A binder for this site on the archaeal UPF0310 protein ENG66_05495 had to reconcile two kinds of chemistry. Aromatic and aliphatic side chains offered surface to bury, but they lay among loops rich in lysine, arginine and amide groups, which are costly to strip of water without supplying a polar partner.

The target sequence was: MDYWLCVTNQDNWRVVVSRGIWGVSERFRRSIELVKPGDKLVFYLVQEKHEGELVPSRVVGVMSVVSEPFVDKRKIFKPAGSAGEEIFPYRVRVKKELIPKGWVEFKPLVDKLKFIKNKQYWTGALRRAMVKIPKEDYELLVQELKKVS

The starting design, a minibinder of 92 residues, was: QEEAYKEIKKFADELAKKEGEIEPTEEIKKEIEKYLEILTEENIEKVEDPKERELLKDMRDHLIIFYENNFGYFFFGDGDIEERLRRRRRRQ

Here is the predicted structure of the unmutated complex.
Amino acid sequence: MDYWLCVTNQDNWRVVVSRGIWGVSERFRRSIELVKPGDKLVFYLVQEKHEGELVPSRVVGVMSVVSEPFVDKRKIFKPAGSAGEEIFPYRVRVKKELIPKGWVEFKPLVDKLKFIKNKQYWTGALRRAMVKIPKEDYELLVQELKKVS
Amino acid sequence: QEEAYKEIKKFADELAKKEGEIEPTEEIKKEIEKYLEILTEENIEKVEDPKERELLKDMRDHLIIFYENNFGYFFFGDGDIEERLRRRRRRQ
Repeated sequence: MDYWLCVTNQDNWRVVVSRGIWGVSERFRRSIELVKPGDKLVFYLVQEKHEGELVPSRVVGVMSVVSEPFVDKRKIFKPAGSAGEEIFPYRVRVKKELIPKGWVEFKPLVDKLKFIKNKQYWTGALRRAMVKIPKEDYELLVQELKKVS
Repeated sequence: QEEAYKEIKKFADELAKKEGEIEPTEEIKKEIEKYLEILTEENIEKVEDPKERELLKDMRDHLIIFYENNFGYFFFGDGDIEERLRRRRRRQ
């Protein structure tokens, strides 16, 4: 059983929750090809502006993987910014495991997370759609998410 | 080159310290673009100290994430901000 941090935005997190599908672009195909049924995906959302206010980077939920990786070119995700029409065709099916009502701000947790090597420039560790994390980091993130349930 | 890296470090430190608090203005966008032209993979690989190279790579990644998140380039897609910046250099 492996544990992954998945990086997305609010719009595509809504798609993950409503469709039960997580997807990545070709750049990250090799990462998602390592994902197996039973793996856990913790979802991290980047800093965003919502209604004129900055919302900090945050952890929002956990999904369990329930399929092998597959390719699907149906358009269900929203492309970010001016990047054009990105489909994110390398996918897995997921089911809800822990979806709290609140969210957990990520920055205060950085010093406790082992997968983040550079604590000063920690967002660099999140320049990937998926990153494998140690079980200890997964458990810390789950404990924090339960506090905002 | 050393003076440029010091300036970039001060800027990257401020962005990291104030994540979630800094308004992404056009001035910040242009400043990041300027610094990413200096923090190229080629320039970083010329640095002899492996620890310093890793720090510069982490600084670069941090600037790229802020840029992609706030100005809508290449996030989650197959785009490559470094290739885009190379094209800008060629046009100048």

All structures and outcomes were computed, so the effects on binding, however believable, remain unmeasured predictions. Each round altered the best design so far, called the baseline, and was compared with it.

The first round put arginine in place of Gly20 and lysine in place of Gly77, both in binder loops. The backbone of Gly20 had hydrogen-bonded to target Gln47, while Gly77 grazed target Ser25, Arg27 and Glu86. The variant ranked worse and was dropped. It had no reliably modelled pose, but long cationic side chains may have suited this basic surface poorly.

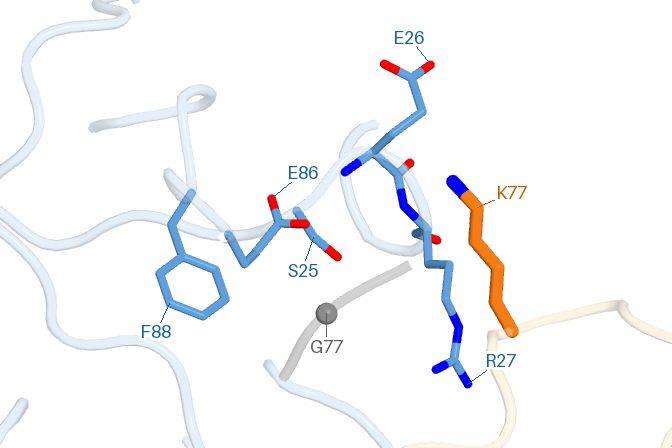
Lysine in place of Gly77, overlaid on the earlier pose near target Ser25, Arg27 and Glu86, with the old residue gray, the new orange and the target blue. Throughout, dashed lines are the polar contacts of just the one model drawn; the text follows the consensus of the predictions, so the two can differ.

The second round placed alanine at Leu55 and asparagine at His62 in the binder's fourth helix. Both original residues lay against target Tyr121, and the histidine also hydrogen-bonded to target Thr123. The calculation disfavored the pair. No dependable complex emerged, and neither mutation could be singled out.

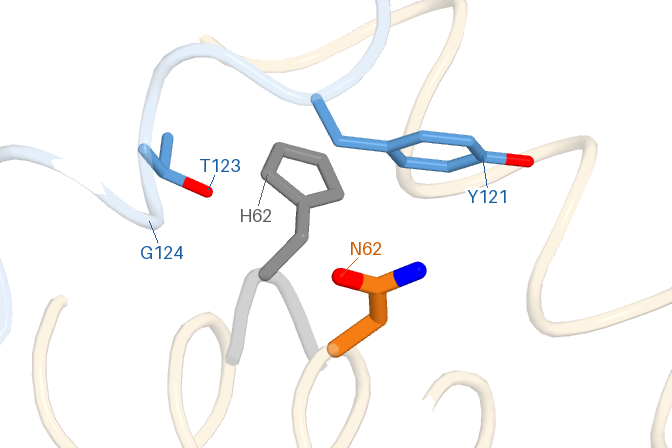
Asparagine in place of His62, beside target Tyr121, Thr123 and Gly124.

Next came asparagine in place of Met59, another residue of that helix resting on target Tyr121. This design was predicted to bind worse, leaving the baseline unchanged. Its placement was uncertain, but a short polar amide probably covered the aromatic ring less well than flexible, nonpolar methionine.

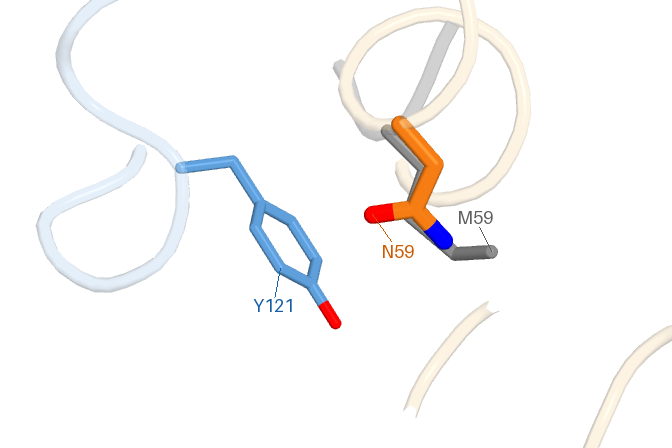
Asparagine in place of Met59, overlaid on the earlier pose beside target Tyr121.

The fourth round combined alanine in place of Asp58 with tyrosine in place of Phe71. The helical aspartate had hydrogen-bonded to target Asn118 and touched Tyr121, whereas the loop phenylalanine had no lasting target contact. Superior by the score, this design became the baseline. Ala58 still met target Tyr121, Tyr71 stayed unengaged, and binder Tyr73 and Phe74 gained contacts with target Ser82 and Ala80. Removing a carboxylate from beside an aromatic ring may have helped, although the two effects were not separated.

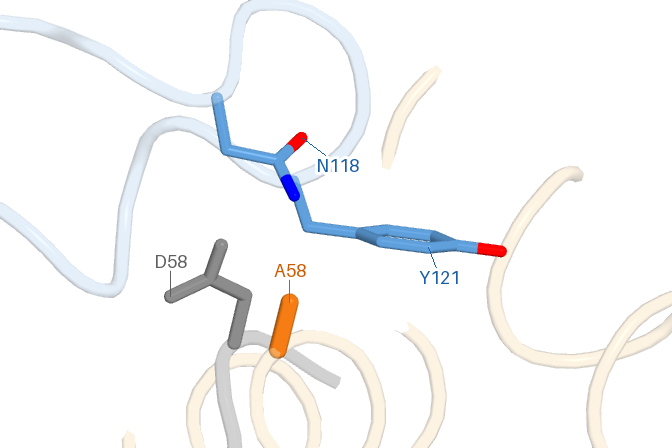
Alanine in place of Asp58, with target Asn118 and Tyr121.

In the binder's first helix, glutamate was then tried in place of Asp13, which had hydrogen-bonded to target Gln120 and Tyr121. The mutation ranked better and was kept. Glu13 lay against the tyrosine, while binder Ala16 gained a backbone hydrogen bond to target Trp122 and binder Glu21 a salt bridge to target Lys107. The extra methylene plausibly let this whole segment settle more comfortably.

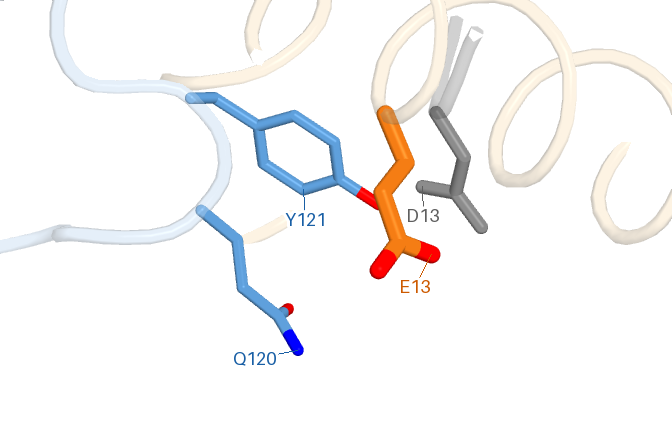
Glutamate in place of Asp13, with target Gln120 and Tyr121.

The sixth round introduced glutamate in place of Ala16, threonine in place of Tyr73 and valine in place of Phe76. Ala16 supplied the backbone bond to target Trp122; in the loop, Tyr73 brushed target Ala80 to Ser82, and Phe76 nestled against target Val7, Phe28, Arg128 and Ala129. The result was far inferior by the score and was discarded. With no trustworthy pose, crowding at position 16 and lost aromatic burial both remained possible causes.

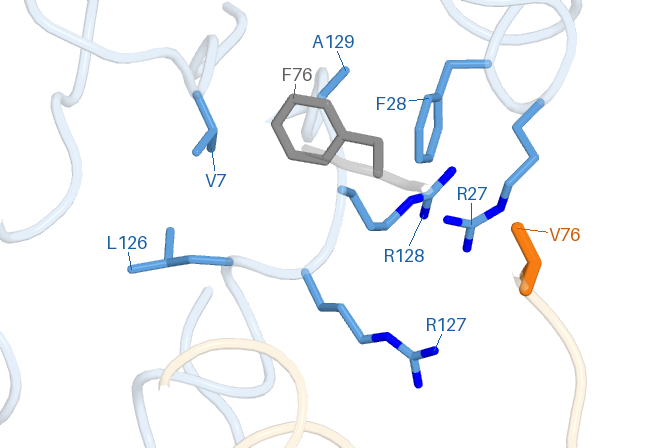
Valine in place of Phe76, overlaid on the earlier pose among target Val7, Phe28, Arg128 and Ala129.

Glutamate in place of Met59 was next paired with tyrosine in place of Phe74. The methionine had covered target Tyr121, and the loop phenylalanine only skimmed target Ala80 and Ser82. This combination ranked worse and was not retained. Glu59 still touched the ring and Tyr74 reached target Asn9, Val46 and Ala80, but hydrogen bonds from binder Ala16 and Glu19 to target Trp122 and Ser57 disappeared. Together with the asparagine result, this suggested a preference for nonpolar character at position 59, though Tyr74 may have contributed.

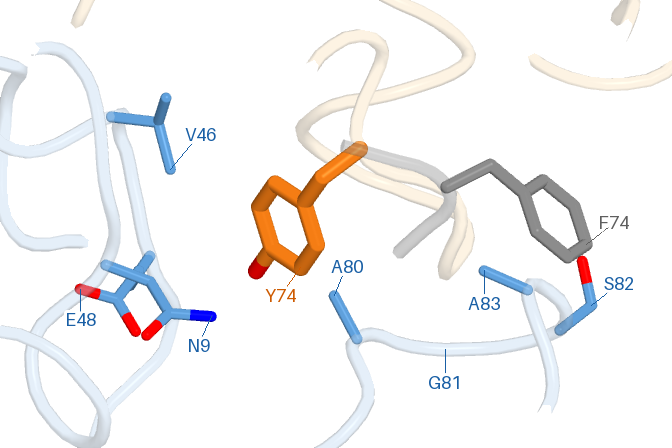
Tyrosine in place of Phe74, near target Asn9, Val46 and Ala80.

The eighth round tested histidine in place of Phe75, a loop residue in contact with target Val46. Predicted binding was essentially unchanged, and phenylalanine stayed. The histidine leaned on target Ala83 instead, perhaps exchanging one modest contact for another.

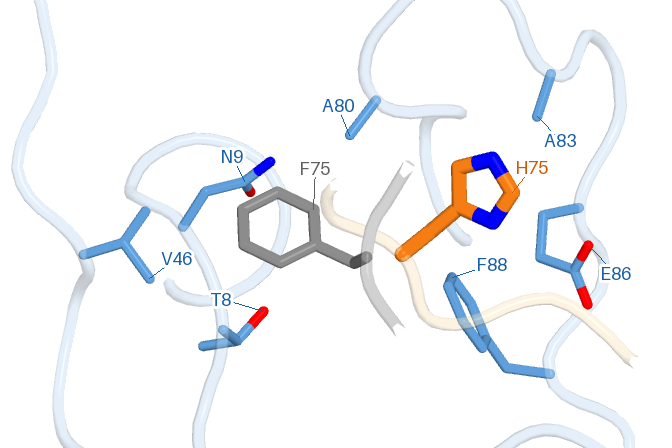
Histidine in place of Phe75, near target Val46, Ala80 and Ala83.

Glycine in place of His62 then removed the side chain that touched target Tyr121 and hydrogen-bonded to Thr123. The calculation favored this mutation, and it entered the baseline. Gly62 made only glancing contact with target Thr123 and Gly124; at target Gln47, binder Glu19 gained packing and binder Asn70 lost a hydrogen bond. These contacts did not readily explain the gain. Glycine usually destabilizes a helix, but here it may have left room for the target loop that histidine and asparagine did not.

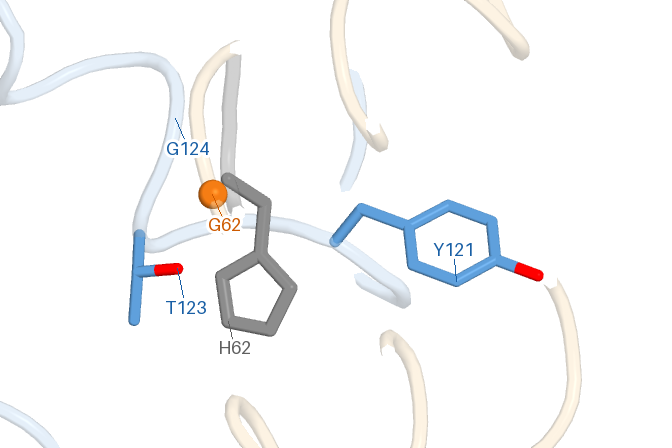
Glycine in place of His62, facing target Tyr121, Thr123 and Gly124.

The tenth round put threonine in place of Gly20, whose backbone bonded to target Gln47. The variant ranked far worse and was set aside. It could not be positioned with confidence. Like arginine earlier, threonine may have crowded the target or resisted a loop conformation readily available to glycine.

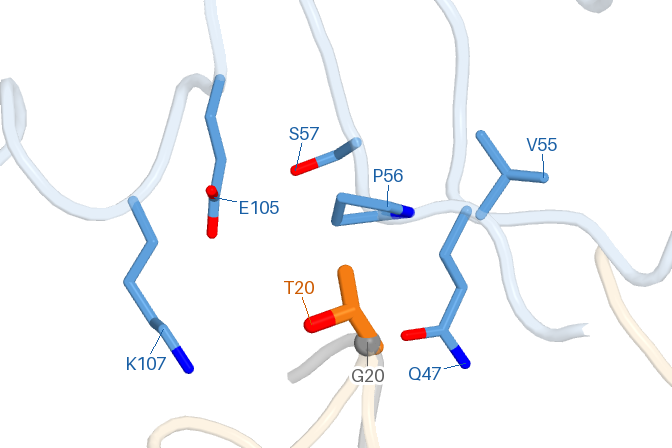
Threonine in place of Gly20, overlaid on the earlier pose near target Gln47, Pro56, Ser57 and Lys107.

Three mutations in the fourth helix followed: aspartate in place of Leu55, tyrosine in place of Ala58 and glutamine in place of Asn69. The old residues had touched target Tyr121, Asn118 and Val46, respectively. The design was predicted to bind better, and all three were carried forward. Asp55 hydrogen-bonded to target Asn118 while still meeting Tyr121, Tyr58 spread across target Asn118, Gly124 and Ala125, and Gln69 remained on target Val46. The new bond and broader coverage could each have helped, but credit belonged to the set.

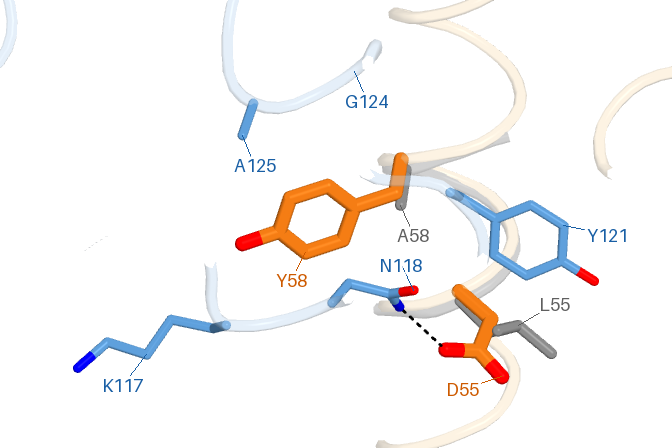
Tyrosine in place of Ala58 and aspartate in place of Leu55, with target Asn118, Tyr121, Gly124 and Ala125.

The twelfth round used glycine in place of Lys17 and tryptophan in place of Phe66. Lys17, in the first helix, had a backbone hydrogen bond to target Lys107, and Phe66, in the fourth, scarcely reached target Gln47. The pair was strongly disfavored by the calculation and abandoned. No credible pose was available to distinguish a loosened helix from an oversized indole.

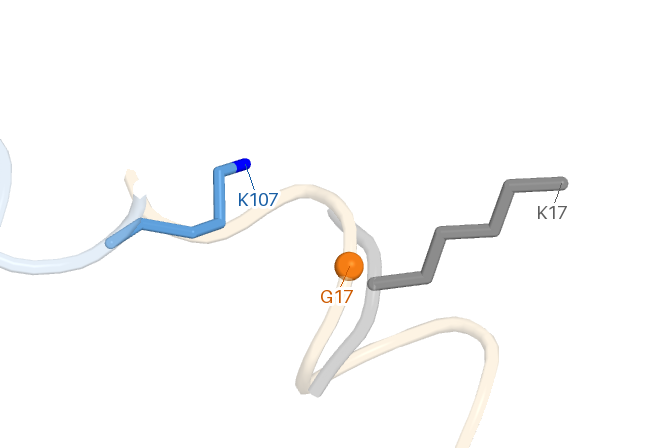
Glycine in place of Lys17, overlaid on the earlier pose beside target Lys107.

Asparagine in place of Glu21 was then combined with glutamate in place of Gly77. Loop residue Glu21 held the salt bridge to target Lys107, and Gly77 lightly touched target Ser25, Arg27 and Glu86. Predicted binding was far worse, so the baseline stood. The pose was unresolved; the lost charge pair, a new carboxylate near target Glu86 or simple bulk at position 77 might have been responsible.

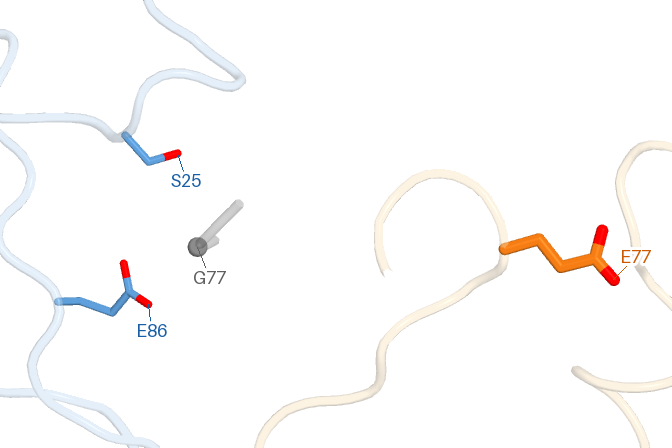
Glutamate in place of Gly77, overlaid on the earlier pose near target Ser25 and Glu86.

The fourteenth round examined glycine in place of Ile65, which pressed against target Leu126 and Arg127 from the fourth helix. This ranked better and became the baseline. Gly65 itself hardly met the target, but binder Gly62 gained a backbone hydrogen bond to target Thr123 and binder Tyr58 reached target Lys117, while binder Asp55 lost its contacts with target Asn118 and Tyr121. Removing the branched side chain probably allowed the helix to reseat against the target loop.

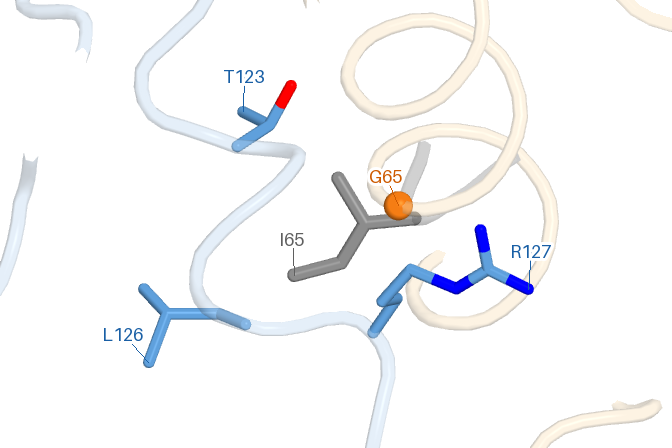
Glycine in place of Ile65, with the old binder overlaid on the new pose near target Thr123, Leu126 and Arg127.

Glutamine was then tried in place of Gly65, which just skirted target Thr123, Leu126 and Arg127. By the score it was far inferior, and glycine remained. Gln65 lay against target Arg127 and binder Asp55 recovered its contacts, but packing on target Gln47, Lys49 and Lys117 was lost. Since both isoleucine and glutamine ranked below glycine, size seemed to matter more than polarity here.

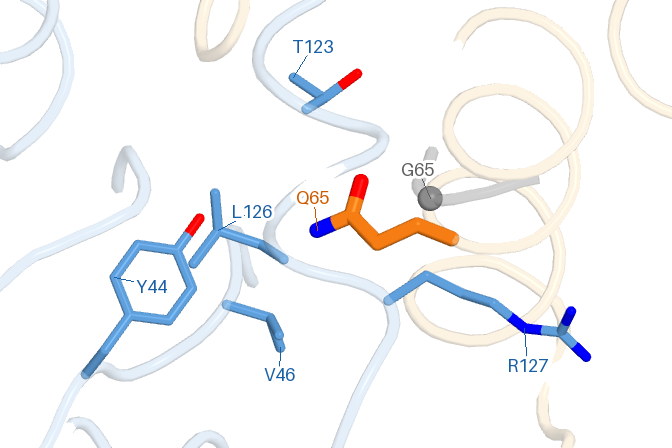
Glutamine in place of Gly65, among target Tyr44, Val46, Thr123, Leu126 and Arg127.

The best design was therefore that of the fourteenth round, carrying Glu13, Asp55, Tyr58, Gly62, Gly65, Gln69 and Tyr71. It ranked far better than the start, and its interface was modelled with confidence.

Its sequence was: QEEAYKEIKKFAEELAKKEGEIEPTEEIKKEIEKYLEILTEENIEKVEDPKEREDLKYMRDGLIGFYEQNYGYFFFGDGDIEERLRRRRRRQ

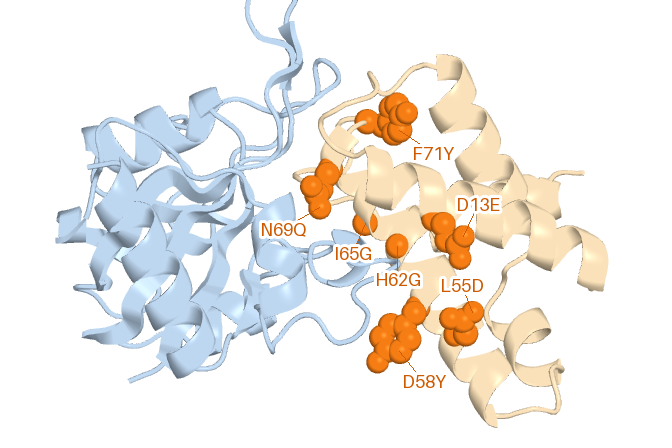
The whole final complex, with the target pale blue, the binder pale orange and side chains that differ from the start as orange spheres.

Overall, the predictions favored a binder that engaged this target through three regions. In the first helix and following loop, Glu13 met target Gln120 and Tyr121, while the backbones of Ala16, Lys17 and Gly20 bonded to target Trp122, Lys107 and Gln47. Acidic side chains at binder positions 19, 21 and 23 paired with target Ser57, Lys107 and Lys49. Along the fourth helix, the preference was for nonpolar Met59 on target Tyr121 and glycine at positions 62 and 65, opposite the target loop from Thr123 to Arg127. Around these, Tyr58 covered target Lys117 and Asn118, Asp61 and Glu68 formed salt bridges with target Arg127 and Arg27, and the amides of Gln69 and Asn70 bonded to target Tyr44 and Gln47. In the loop beyond, aromatic Phe74 and Phe75 covered the surface around target Val7, with histidine tolerated at position 75.

The predictions argued most directly against a side chain at binder position 20, a polar residue at 59 and bulk at 62 or 65. Enlarging Ala16 or Gly77, shrinking the loop aromatics, neutralizing Glu21, and introducing glycine at 17 or tryptophan at 66 also appeared in disfavored designs, but only alongside other mutations, so those cautions were less certain.